The starting design is a nanobody (VHH) directed at ribosome-binding factor A from Roseiflexus castenholzii, and it has no clearly defined position on that target. All structures and binding changes described here are computed, and none has been measured.

Target: MSKRTEQLGHEIQRILGEILQYELKDPRVGFATVVGVEVTADLQIARVRISVMGTPEERKETMAALERAKGFLRRRLAEELNYLRFVPELRLILDTSVDYSLHIDELLRRAAAERAGSPPPQPEDDKPAE

Starting design: QVQLVESGGGLVQAGGSLRLSCAASGFTVSDYIMAWFRRAPGKEREFVAYIRPRDGSTEYTDSVKGRFTISRDHAKNTVSLQMNSLRPEDTAVYYCAKKDLYGEHYLNYWGQGTRVTVSA

Predicted complex (target, then binder):
Amino acid sequence: MSKRTEQLGHEIQRILGEILQYELKDPRVGFATVVGVEVTADLQIARVRISVMGTPEERKETMAALERAKGFLRRRLAEELNYLRFVPELRLILDTSVDYSLHIDELLRRAAAERAGSPPPQPEDDKPAE
Amino acid sequence: QVQLVESGGGLVQAGGSLRLSCAASGFTVSDYIMAWFRRAPGKEREFVAYIRPRDGSTEYTDSVKGRFTISRDHAKNTVSLQMNSLRPEDTAVYYCAKKDLYGEHYLNYWGQGTRVTVSA
Repeated sequence: MSKRTEQLGHEIQRILGEILQYELKDPRVGFATVVGVEVTADLQIARVRISVMGTPEERKETMAALERAKGFLRRRLAEELNYLRFVPELRLILDTSVDYSLHIDELLRRAAAERAGSPPPQPEDDKPAE
Repeated sequence: QVQLVESGGGLVQAGGSLRLSCAASGFTVSDYIMAWFRRAPGKEREFVAYIRPRDGSTEYTDSVKGRFTISRDHAKNTVSLQMNSLRPEDTAVYYCAKKDLYGEHYLNYWGQGTRVTVSA
């Protein structure tokens, strides 16, 4: 991937992350995090990987809310990236890789709690891969 | 490192009140979205409430609106959940969570949880 599209992907990730944190008020969006952005070589498409904390139902609702907010997101990106003739089309993709990391962190906390005699939290939302 | 420690859980009768607290270290609570999640026995973890950085605006899941209040205390670096008019279905382990801004390795931090049991 070119340095230019890689740099644009990182910039889009930063801008979207700030929009999700500070500007969108919908509670379904509040725990959605942009974990990566890949821009195509022709600068037409940005593939936006999104991690969502919650139940499968809550994740579905969050992605639907983000799809409804796409026009707002593109407008805000255009304001921040005013040197572009137009911003790439956003393709929102649910990313599950963060769930594995949280599962590992929970297993480590449980092991530490068992060593200290504390009961561990139940890990049902992390869906252990046993 | 980021640590979150929940406290204030216990056994309470339906209709009662309880105040949960989350002590945070390694970051400033007012700079991040902070949330409460809960996990009922045999169920998946669900969202309860969050408070946004800076302006402190709040959001709640529908089942707790009007009964629960999330707040923060900058001087103590804590987040609290005031739970009023408690119902048996509010019985769960309650977790404090921190959201990162940019999808770093610390996307969501969780405390160990504090147990709330609401008897009929």

Residues are numbered sequentially along each chain, not by an antibody scheme.

## Design 1: E59I/K99W/L101N

Two charged binder residues, E59 in CDR2 and K99 in CDR3, become hydrophobic, while L101 becomes polar. Their original contacts are unknown. The design ranks worse than the start and is dropped. Its placement is also uncertain, leaving no structural explanation.

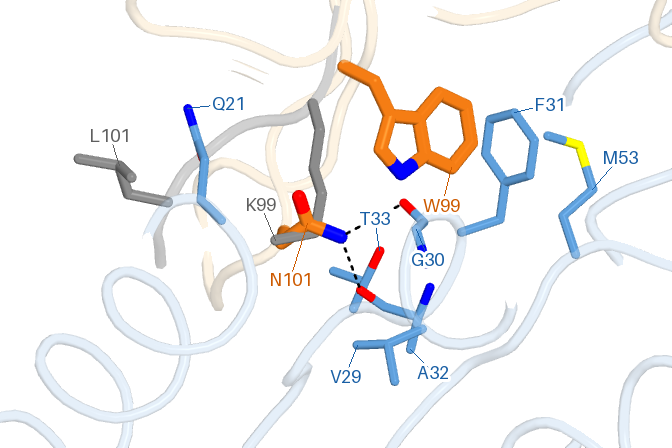
K99W/L101N, with old side chains in gray, new ones in orange, and target residues including Q21, F31 and T33 in blue. Each close-up shows one of several predicted models, with close polar atoms joined by dashes; the discussion ignores those that don't recur across predictions.

## Design 2: K98F

An aromatic ring replaces a CDR3 lysine that has no assignable partner. This variant underperforms the start in silico and is set aside, still without a reliable pose to interpret.

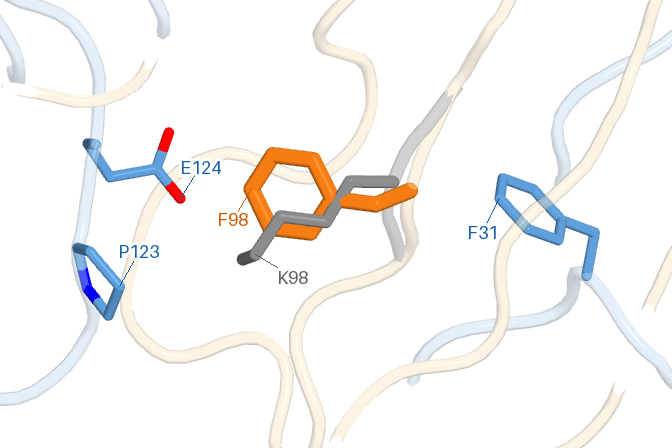
K98F near target F31, with the old binder overlaid on the new pose.

## Design 3: E104Q/H105N

Two CDR3 residues with undefined contacts become neutral amides. The pair is predicted to bind better, making this the best design so far. The nanobody now has an interpretable pose, although neither amide touches the target consistently. Any benefit may be indirect, through loop shape or charge.

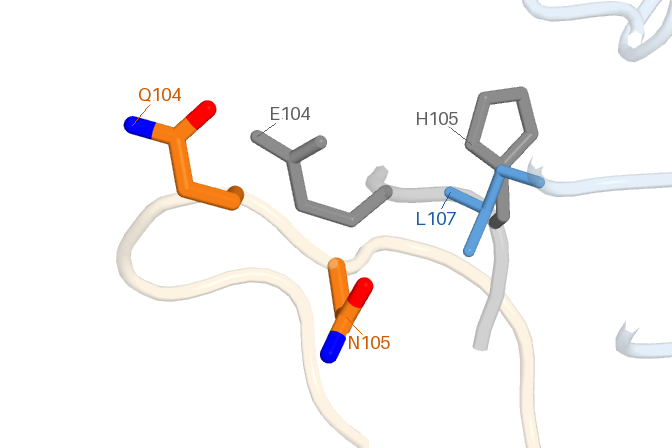
E104Q/H105N and target L107, with the old binder overlaid on the new pose.

## Design 4: D55W/L101Q

In CDR2, D55 forms a salt bridge with target K25, while L101 in CDR3 grazes target G17, Q21 and T33. Replacing them with tryptophan and glutamine is expected to reduce affinity sharply, so Design 3 stays. The pose becomes uncertain again. Added bulk at 55 or added polarity at 101 could be responsible.

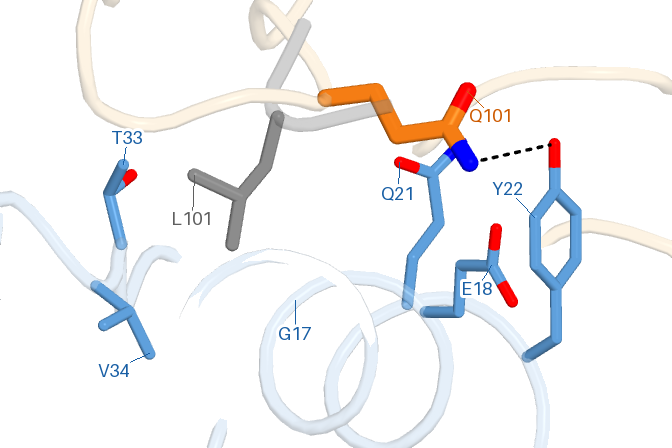
L101Q among target residues including G17, Q21 and T33.

## Design 5: K98M/Y109H

Binder K98, which brushes target F31, becomes methionine, and Y109, which has no lasting contact, becomes histidine. The result ranks far worse than Design 3 and is discarded. It cannot be placed reliably, and the sparse original contacts do not explain so large a loss.

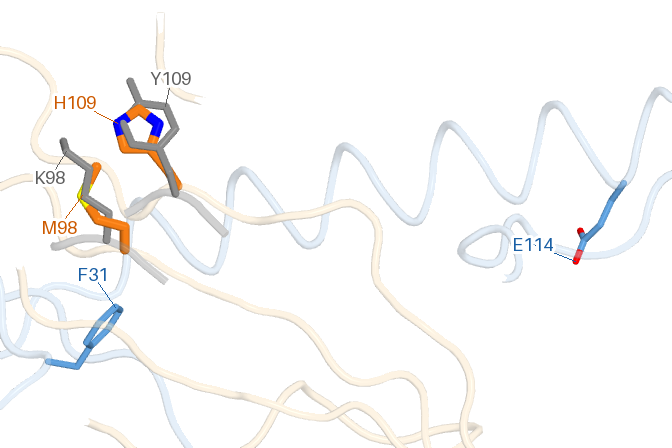
K98M/Y109H with target F31 and E114.

## Design 6: D55E/A97R/Y109N

Before these substitutions, binder D55 pairs with target K25, A97 rests against target F31, and Y109 has no regular partner. The combination outperforms Design 3 in silico and is carried forward.

The nanobody shifts, R97 reaches both F31 and M53 of the target, and binder Q104 meets target V35. Neither E55 nor N109 holds a contact, so the salt bridge appears dispensable. Arginine's long hydrocarbon stem may suit the hydrophobic patch, though its contribution is not isolated.

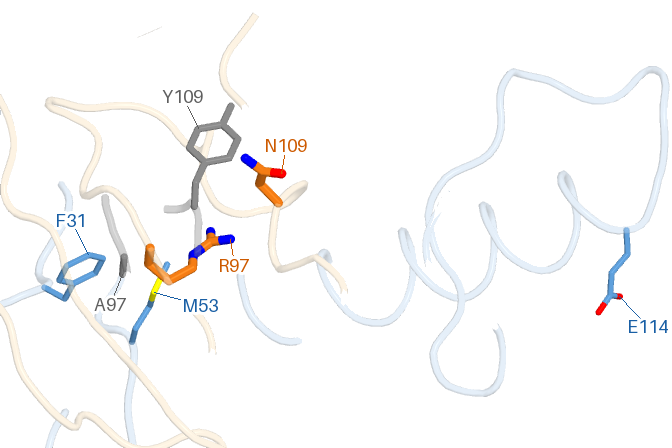
A97R/Y109N with target F31, M53 and E114.

## Design 7: Q104E

Binder Q104, lying against target V35, returns to glutamate. Predicted binding is essentially unchanged, and Design 6 is retained. E104 lets go of V35, while binder K99 gains packing against target A32. Either these changes offset each other or the contact at 104 matters little.

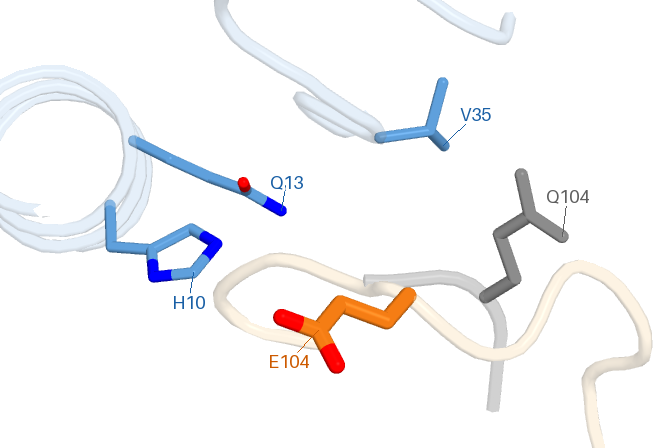
Q104E with target H10, Q13 and V35, the old binder overlaid on the new pose.

## Design 8: K98F

Phenylalanine again replaces binder K98, which now lightly touches target F31. This time the substitution is computed to be favorable, giving a new best design so far.

F98 itself only skims F31, but the pose moves. Binder Y102 gains a backbone hydrogen bond to target Q13, while binder R52 loses its bond to the target D26 backbone and Q104 leaves target V35. The ring may act by repositioning CDR3. Comparison with Design 2 shows that a substitution's value can depend on the surrounding sequence.

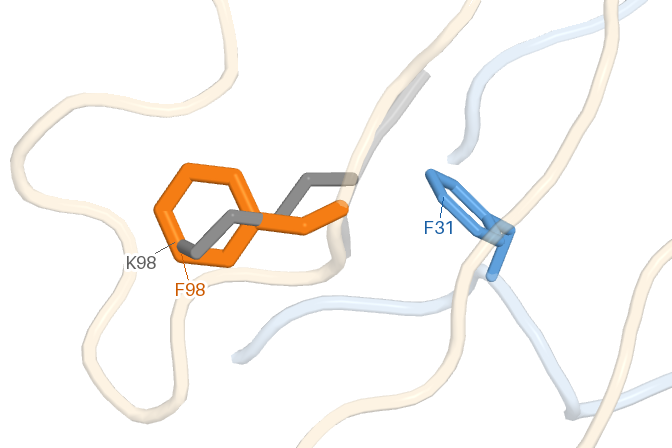
K98F beside target F31.

## Design 9: E59H/L101P

Binder E59 sits against target P27, and L101 against target Q21. With histidine and proline in their places, the design ranks better than Design 8, and both are kept. Each retains its partner, although binder I33 loses a backbone hydrogen bond to Q21. Proline may stiffen CDR3, and histidine may suit the nonpolar P27 ring better than a carboxylate does, but the two effects cannot be separated.

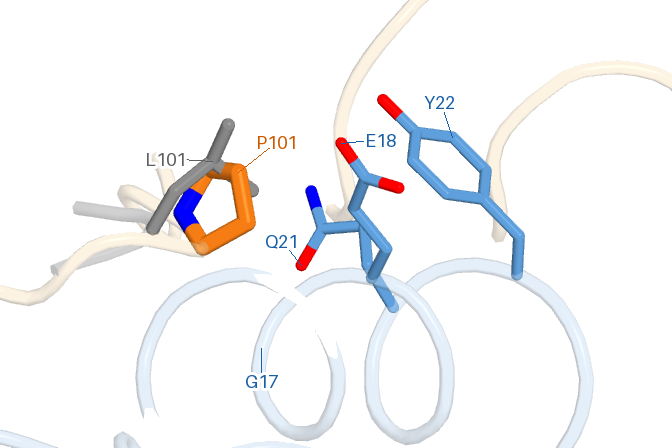
L101P with target G17, E18, Q21 and Y22.

## Design 10: Y32Q/I33H/A35L

In CDR1, Y32 grazes target Q21, I33 lies against target Q21 and F31, and A35 also meets F31. Changing all three is predicted to make binding far worse, and Design 9 stands. No dependable pose remains. A more polar residue at 33 or a larger one at 35 could disturb the fit around F31.

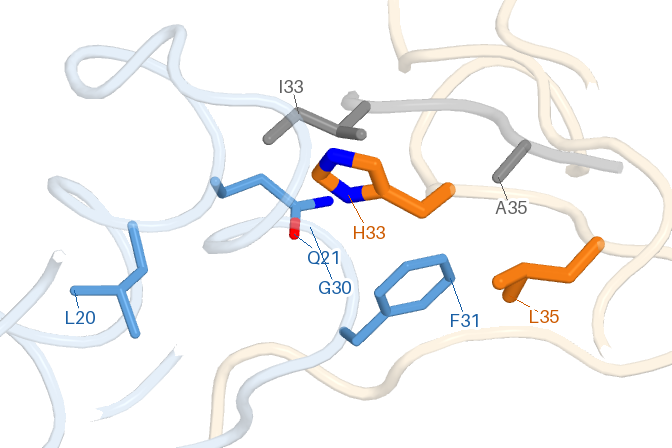
I33H/A35L with target L20, Q21, G30 and F31.

## Design 11: A35W/E55Y/N108S

Aromatic rings replace binder A35, next to target F31, and E55, in marginal contact with target K25. N108, which lacks a stable partner, becomes serine. The design underperforms Design 9 in silico by a wide margin and is dropped.

Several contacts nevertheless appear: W35 meets target F31 and M53, Y55 lies along K25, and S108 brushes target D99. However, the nanobody moves, separating its I33 from F31 and its E44 from target P56. Tryptophan may be displacing a better arrangement.

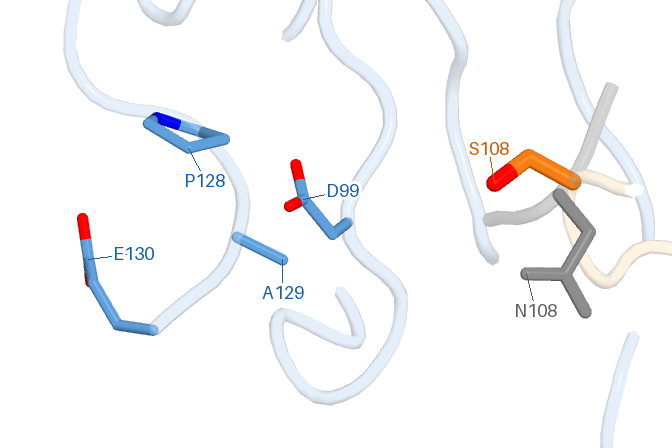
N108S with target D99, P128, A129 and E130.

## Design 12: Y50G

Y50 in CDR2 covers target P27 and G30 and hydrogen-bonds to the P27 backbone. Removing its side chain is expected to reduce affinity greatly relative to Design 9, so tyrosine stays. G50 manages only a faint contact with target F31. Tyrosine probably suits this target loop because it supplies both a broad packing surface and a hydrogen-bond donor.

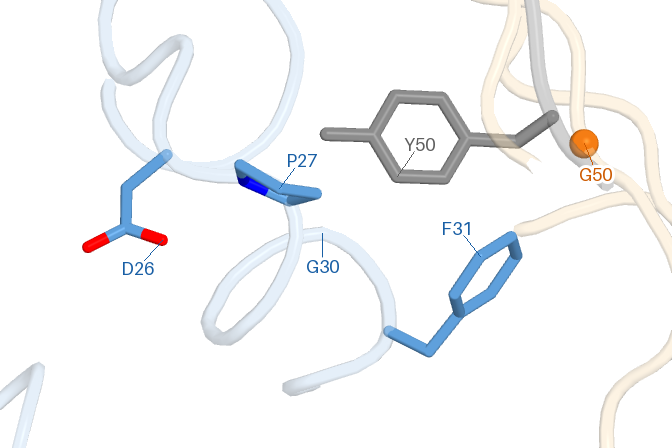
Y50G with target D26, P27, G30 and F31.

## Design 13: F98K/Y106P

Binder F98, at the edge of target F31, reverts to lysine, and proline replaces Y106, which nestles against target V35, S51 and V98. The pair ranks far worse than Design 9 and is not kept.

K98 still grazes F31, but P106 holds no contact. Binder K99 loses its backbone bond to target Q21, while R52 gains a bond to the target L20 backbone. Lost tyrosine packing is a plausible cost, as is undoing K98F.

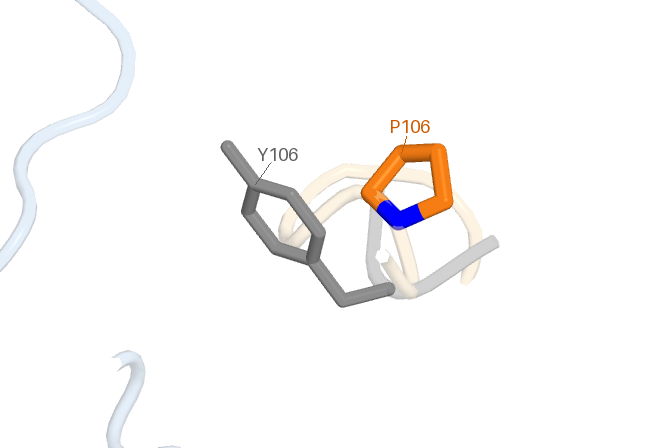
Y106P, with the old binder overlaid on the new pose and no target residue near enough to draw.

## Design 14: P53G/D100G/N108D

Glycines replace binder P53, which leans on target Y22, and D100, which just reaches target T33. N108, without a steady contact, becomes aspartate. The set is computed to be unfavorable, leaving Design 9 in place.

In the shifted pose, G53 and D108 have no lasting partners, and G100 skims target Q21. Binder K99 and P101 gain contacts, but hydrogen bonds from binder D31, K99 and Y102 to target Y22, G30 and Q13, respectively, disappear. The glycines may loosen loops that benefit from rigidity.

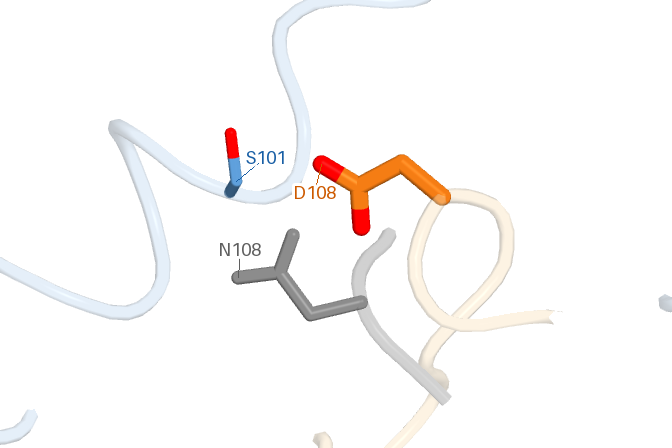
N108D and target S101, with the old binder overlaid on the new pose.

## Design 15: A35Y

Binder A35, tucked against target F31, alone changes to tyrosine. This is predicted to bind worse than Design 9, and alanine is retained. Y35 touches target F31 and M53 and hydrogen-bonds to the target G30 backbone. As the pose shifts, binder F47 and Y50 gain contact with F31, while I33 and F37 lose it. A small residue at 35 probably leaves F31 room to sit among its original partners.

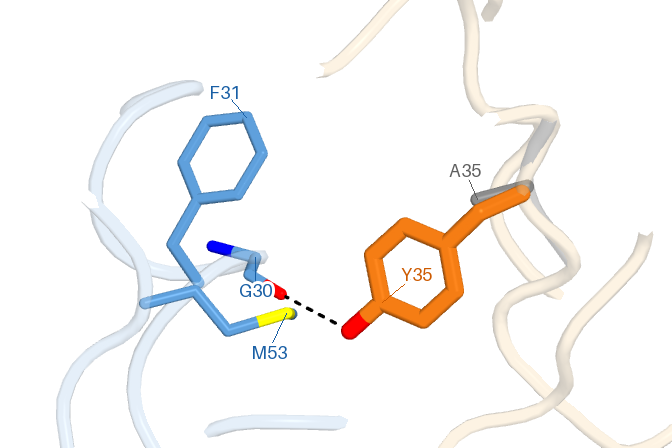
A35Y with target G30, F31 and M53, the old binder overlaid on the new pose.

## Design 16: R52L

R52 in CDR2 hydrogen-bonds to the backbone of target Q21 and L24. Leucine here ranks far worse than Design 9 and is rejected. The nanobody shifts, leaving L52 with only a glancing contact to target K25. The likely reason is that leucine has neither arginine's reach nor its donors for backbone carbonyls.

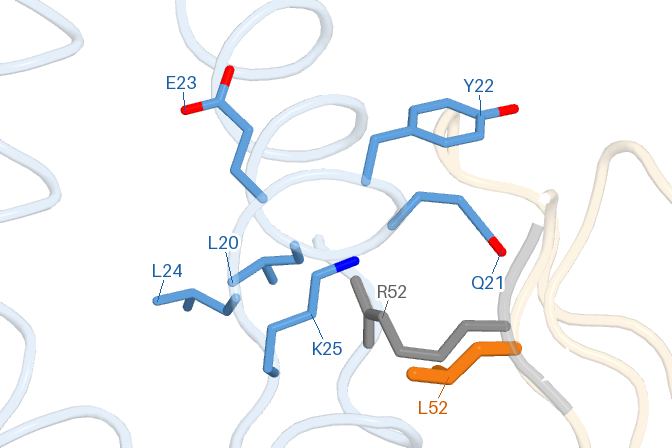
R52L beside target residues L20 through K25.

## The resulting design

Design 9 is the best overall and ranks far better than the start. It carries D55E/E59H/A97R/K98F/L101P/E104Q/H105N/Y109N, and its interface is predicted with moderate confidence.

Final sequence: QVQLVESGGGLVQAGGSLRLSCAASGFTVSDYIMAWFRRAPGKEREFVAYIRPREGSTHYTDSVKGRFTISRDHAKNTVSLQMNSLRPEDTAVYYCRFKDPYGQNYLNNWGQGTRVTVSA

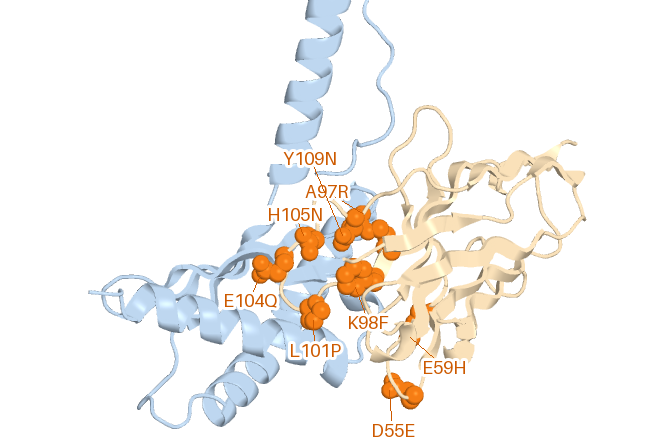
The whole final complex, with the target in pale blue, the binder in pale orange and side chains that differ from the start as orange spheres.

## What this target wants from a binder

The predictions favor close nonpolar packing around target F31 and M53, supplied by binder I33, A35, F37, R97, K99 and W110. Position 35 appears best kept small, since every design that enlarges it ranks worse, even when new contacts form.

Along target Q21 to A32, they favor hydrogen bonds to the backbone from binder Y50, R52 and K99. Single substitutions give the clearest support for tyrosine at 50 and arginine at 52. Around these, binder P53 and R54 cover target Y22, H59 meets target P27, and P101 meets target Q21. Two tyrosines extend the modelled interface: Y102 at target Q13, R14 and E18, and Y106 at target V35, S51 and V98.

Phenylalanine is favored at binder position 98 in the improved background, while 104 tolerated either glutamine or glutamate where tested. The predictions argue against crowding target F31, stripping away the side chains that bond to the target backbone, and placing glycines in the contacting loops.